Interviewer: The target is a nucleotidyltransferase from Alphaproteobacteria.

Target sequence: MMHPFYDNKINLEGIKYLFELLSAYQMGTVSLPVLADKLDTARSGLIFPEKEWLDTYCKFWGAIEECNALALDAGQTSVLPEHQQFLDDTVIKLQRFFSNTFPVQNQSKV

Starting binder sequence: GPRFSPLFRRFIFLRLEKILRKRYRRQGLSEAETEAALAARRPAIAALVDEIDARFPDRDEIRRYLFFLR

Computed backbone of the complex, before any changes:
Amino acid sequence: MMHPFYDNKINLEGIKYLFELLSAYQMGTVSLPVLADKLDTARSGLIFPEKEWLDTYCKFWGAIEECNALALDAGQTSVLPEHQQFLDDTVIKLQRFFSNTFPVQNQSKV
Amino acid sequence: GPRFSPLFRRFIFLRLEKILRKRYRRQGLSEAETEAALAARRPAIAALVDEIDARFPDRDEIRRYLFFLR
């Protein structure tokens, strides 16, 4: 039986938006602070997220926000050089996580 | 002594400061008033980082806590 979170179009559309936001970050059209802020505020738009999904999302958000906060603390909006590989890997993993959120039969849009 | 690295502890501090800044702005404080209020609170934020370091089992639990903090 599928948890209602996965069967809700609002959540599907929200996660599709977040996937595209990560792509925009990779292409350089969205900055790290904007990415981190959008990931932070997106949680309020998700309708009753399943606990294990949300726990995983929080881990990815935490890693990205850590990179963002430390870069800003150092006076820059771009990731610190020593965090670049970690951030790039995290973004790719988060995209995969979003892609795998919906079963294959529901993956028409992500 | 502290259980988490200085960089991770700095992250906790910065996140708590960001949350408090948002709270002041929602209360209607100007940017200048907000920064003055934050300056006054920074020692309390530092003490809270020490408490979080002492009480939480790992970085993932801290990240979860910070994610849901309003």

Designer: Every structure and binding effect discussed here is predicted by computation, not measured.

Interviewer: What happens with L to Y at position 14 and K to P at position 22?

Designer: The predicted effect is strongly negative. In the parent's first helix, L14 rests against target A69 and D73, and K22 forms a salt bridge with target D40. The variant has no reliable pose. Proline removes the charge and may distort the helix, but the replacements' effects cannot be separated.

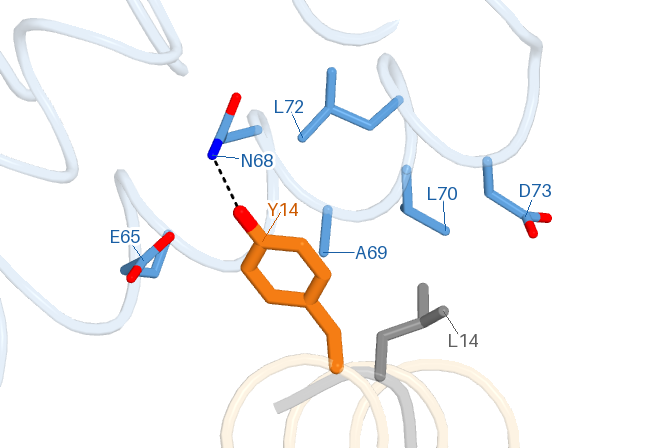
Position 14 changes from L (gray) to Y (orange) near target A69 and D73 (blue). The close-ups each come from a single predicted structure, whose polar contacts are dashed; the text follows the consensus of the predictions, so the two can differ.

Interviewer: And L to F at position 66, in the third helix?

Designer: It scores below the parent. Either side chain only grazes target W61. Binder L7 gains contact with target L70 while binder F68 loses target C58, so the larger ring may disturb the helices' fit.

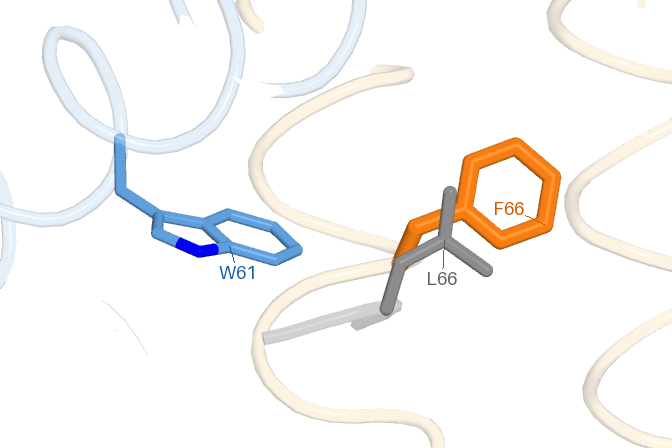
L to F at position 66, with target W61.

Interviewer: What about R to G at position 15?

Designer: That is a large predicted loss. Binder R15 bridges to target D40 and E65 and lies against W61. Glycine offers neither charge nor reach, and no dependable binding arrangement emerges.

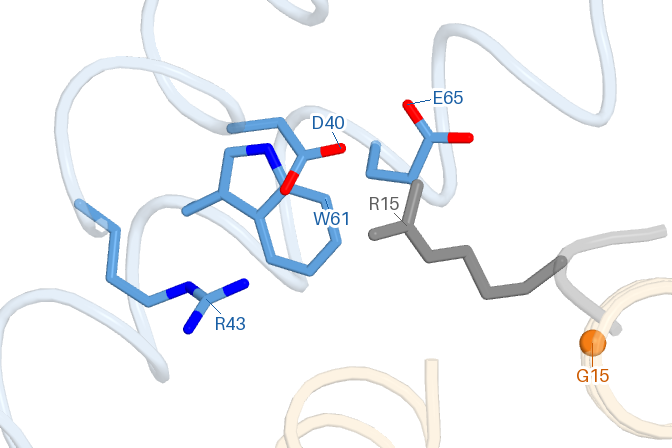
R to G at position 15, with target D40, W61 and E65.

Interviewer: Suppose F to H at position 8 comes with R to W at position 15?

Designer: The pair is predicted to be very damaging. In the parent, F8 contacts target E66; the variant's placement is uncertain. Tryptophan is bulky but cannot reproduce arginine's salt bridges, though histidine may also contribute.

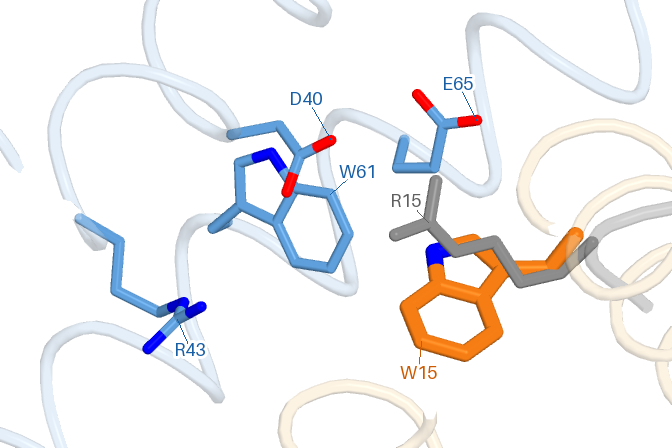
R to W at position 15, with target D40, W61 and E65.

Interviewer: How about L to R at position 14 with R to S at position 15?

Designer: This variant scores far below the parent and finds no convincing pose. An arginine one position earlier points elsewhere around the helix, so it probably cannot stand in for binder R15. The leucine against target A69 is gone too.

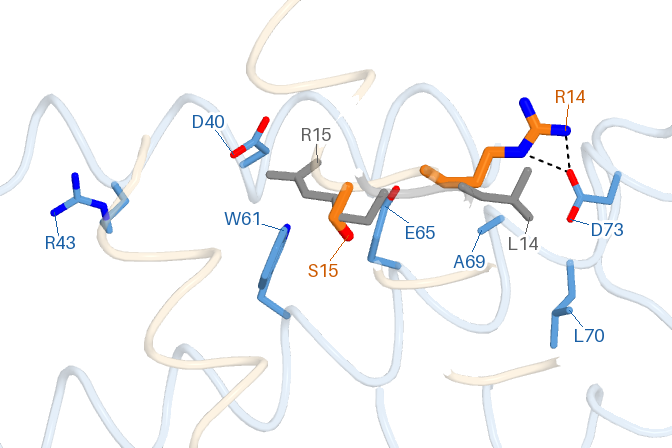
L to R at position 14 and R to S at position 15, with target D40, E65, A69 and D73.

Interviewer: What do F to I at position 8 and R to H at position 10 do?

Designer: They bring a large predicted loss, leaving the pose unresolved. Binder R10 had lain along target L70 and paired with D73, which a shorter, mostly neutral histidine would struggle to do. Losing the F8 ring beside target E66 could also matter.

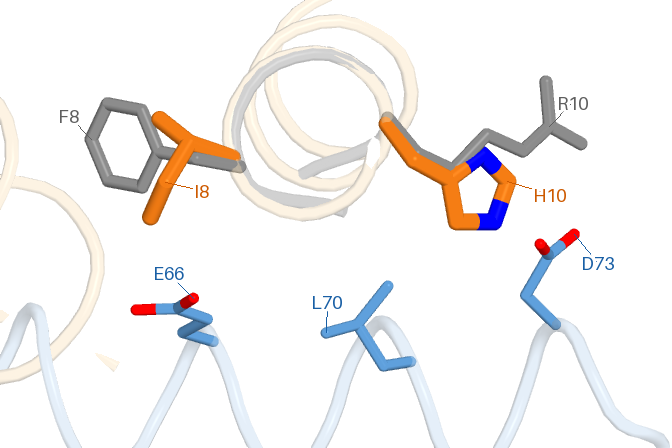
F to I at position 8 and R to H at position 10, overlaid on the parent's pose, with target E66, L70 and D73.

Interviewer: And D to P at position 60?

Designer: The predicted effect is sharply negative. Binder D60 forms a salt bridge with target K59. Proline removes that charge and may strain the third helix, and the variant cannot be placed reliably.

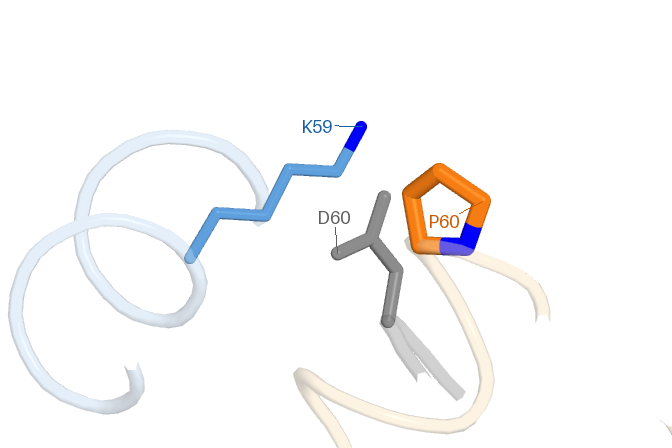
D to P at position 60, overlaid on the parent's pose, with target K59.

Interviewer: What about L to E at position 7 with R to K at position 55?

Designer: That is a large predicted gain, and this variant becomes the parent. Binder L7 only brushed target L70; E7 sits against it and hydrogen-bonds to H83, despite the like charge of target E66 nearby. Position 55, in the second helix, makes no lasting target contact before or after. Binder R70 also gains a salt bridge to target D40. Neither replacement can be credited alone.

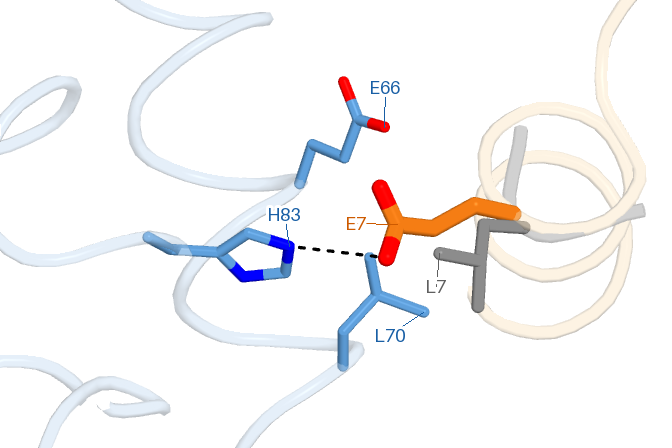
L to E at position 7, with target E66, L70 and H83.

Interviewer: On that parent, how does R to N at position 15 fare?

Designer: It scores far lower. Asparagine loses the salt bridges and merely skims target W61 and E65. The binder shifts, its K22 and F67 lose target D40, and its D60 no longer bridges to target K59. This suggests that R15 anchors the wider interface.

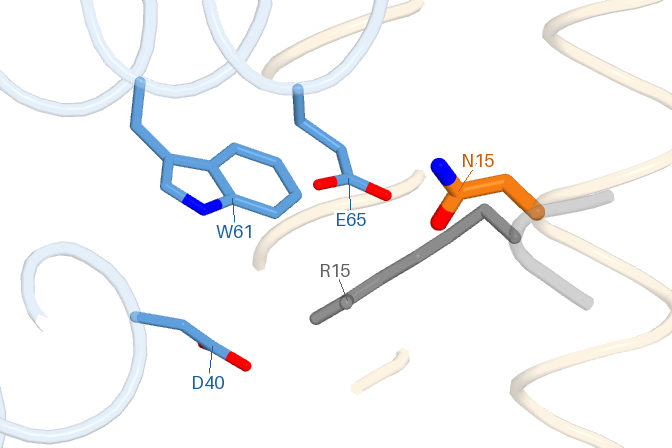
R to N at position 15, with target D40, W61 and E65.

Interviewer: And F to Y at position 11, in the first helix?

Designer: It is predicted to be damaging. Here binder F11 lies against target E65 and E66, and tyrosine also reaches A69 and L70. Binder R63 gains target A63, but binder D60 loses its salt bridge and F67 loses target D40. Accommodating the hydroxyl may unsettle the third helix's contacts.

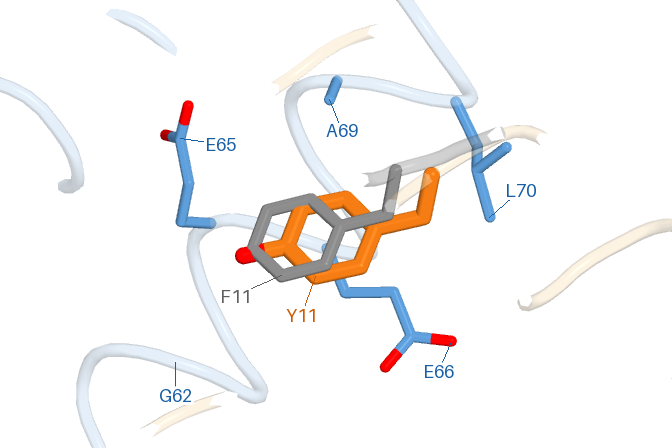
F to Y at position 11, with target E65, E66, A69 and L70.

Interviewer: What follows from R to I at position 63?

Designer: The predicted effect is positive, so this becomes the parent. Binder R63 touched target G62 and paired with E66. Isoleucine gives up that salt bridge but nestles against target C58, W61 and G62, a largely nonpolar patch that plausibly prefers a compact hydrophobic side chain.

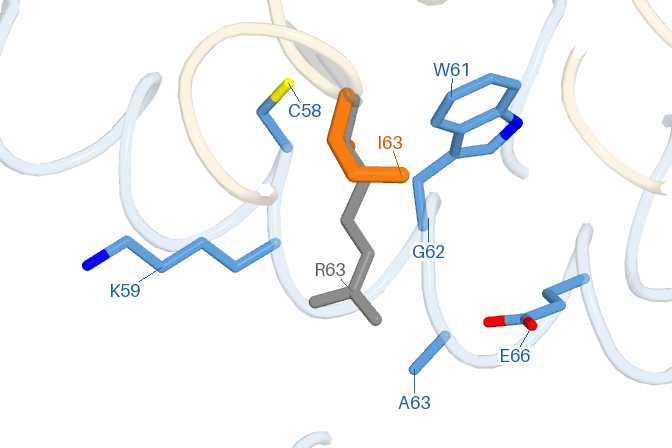
R to I at position 63, with target C58, W61, G62 and E66.

Interviewer: What if the charge is reversed, with E to K at position 7?

Designer: It is predicted to be tolerated, scoring about level, and the parent stays. Lysine keeps contact with target L70 but loses the hydrogen bond to H83 and the like-charge pairing with E66. Binder I63 also loses target C58. These changes may offset each other, and a negative charge seems unnecessary here.

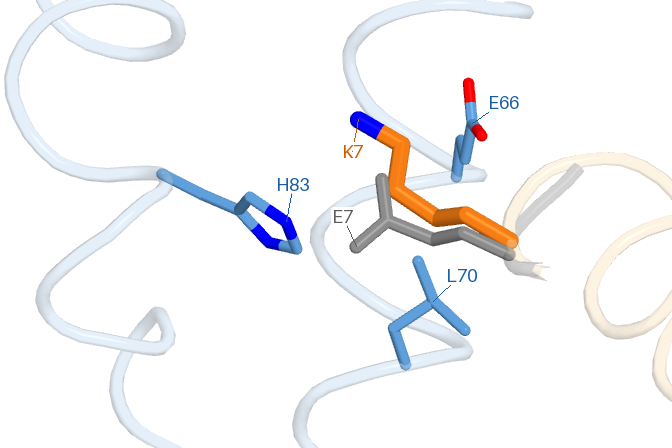
E to K at position 7, with target E66, L70 and H83.

Interviewer: And F to L at position 11?

Designer: It scores far below the parent. Binder F11 covers target E65, E66 and A69, whereas the leucine variant has no trustworthy pose. Given the tyrosine result, this site seems to suit a flat ring without a polar tip.

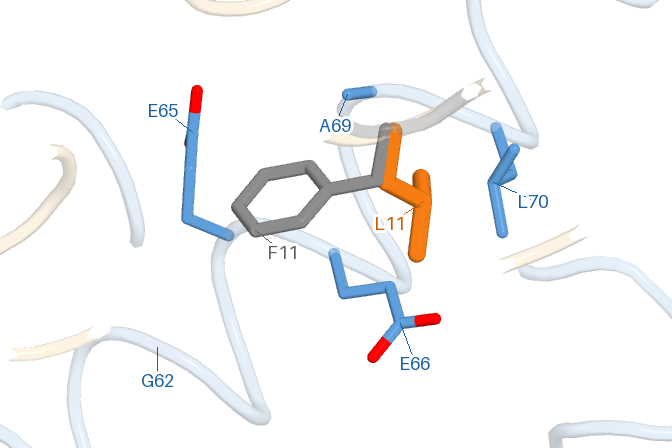
F to L at position 11, overlaid on the parent's pose, with target E65, E66 and A69.

Interviewer: How do E to M at position 7 and L to W at position 14 combine?

Designer: They give a predicted loss. Methionine retains target L70 without the H83 hydrogen bond. Tryptophan contacts target E65 and A69, where leucine met A69 and D73, and binder F11 loses A69. The big ring may crowd its neighbor, though methionine could share responsibility.

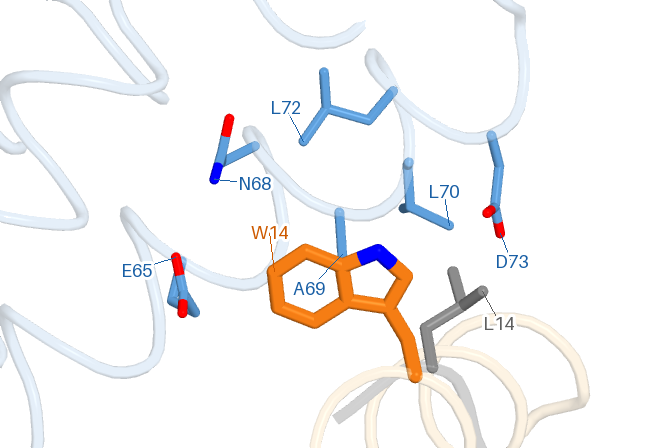
L to W at position 14, with target E65, A69 and D73.

Interviewer: What about F to N at position 67?

Designer: That is predicted to be highly damaging. From the third helix, binder F67 fits against target R43, Y57, C58 and W61. Small, polar asparagine probably cannot fill that aromatic-lined site, and no firm pose results.

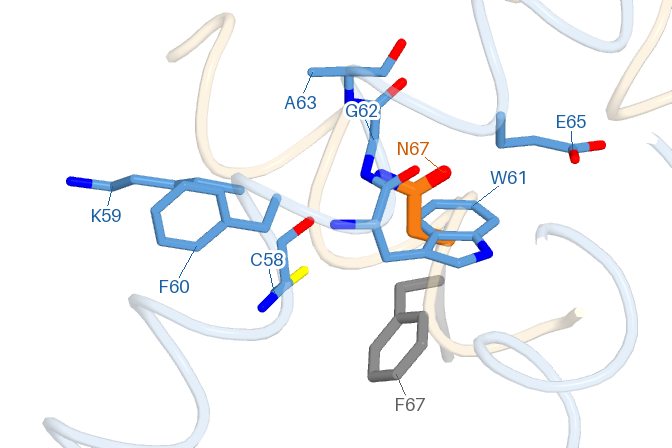
F to N at position 67, overlaid on the parent's pose, with target C58 and W61.

Interviewer: And R to K at position 59?

Designer: The predicted loss is large. In this parent, binder R59 forms a salt bridge with target E66. Lysine keeps the charge, yet the pose becomes uncertain, so arginine's reach and broad hydrogen-bonding tip may matter.

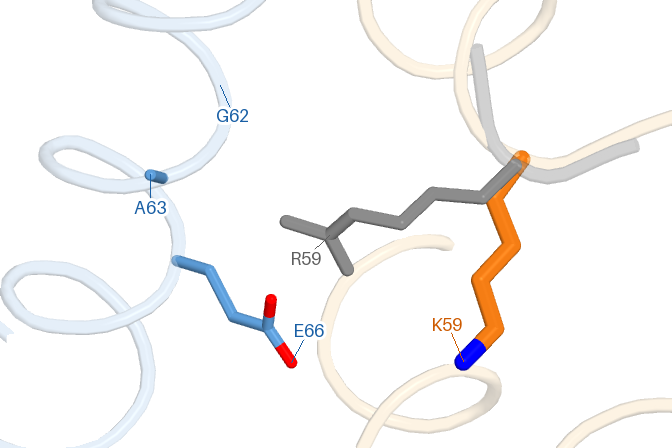
R to K at position 59, overlaid on the parent's pose, with target E66.

Interviewer: What does L to R at position 66 do?

Designer: Its predicted effect is strongly negative, with no credible pose. Binder L66 hardly meets target W61, so contacts do not explain this. Since phenylalanine also scores lower, leucine may support the binder's own fold.

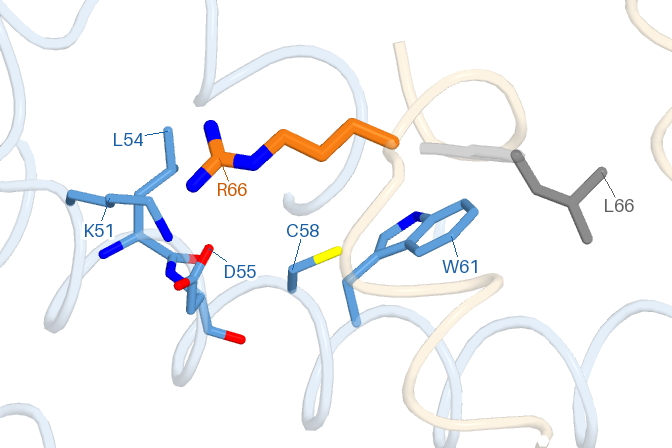
L to R at position 66, overlaid on the parent's pose, with target C58 and W61.

Interviewer: Which design comes out best?

Designer: The one carrying L to E at position 7, R to K at position 55 and R to I at position 63. It scores far above the start, with a confidently predicted interface.

Final binder sequence: GPRFSPEFRRFIFLRLEKILRKRYRRQGLSEAETEAALAARRPAIAALVDEIDAKFPDRDEIIRYLFFLR

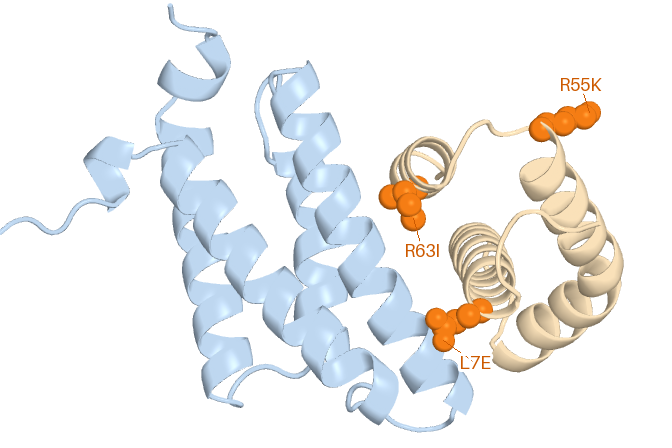
The final complex, with the target pale blue, the binder pale orange and the changed side chains as orange spheres.

Interviewer: What does this target want from a binder?

Designer: The predictions favor positive side chains facing its acidic residues, especially binder R15 at target D40 and E65, and binder R59 at target E66. Binder R10, K18, K22, R64 and R70 add modelled salt bridges, while binder D60 complements target K59.

They also favor well-fitted nonpolar groups: binder F11 and L14 around target A69, and binder I63 and F67 against target C58 and W61. Binder position 7, beside target L70, accepts either glutamate or lysine.

The predictions argue against replacing the binder's R15, R59, F11, F67 or L66, even with similar residues. Helical prolines and larger side chains at position 14 also look risky, although the latter appear only in paired replacements.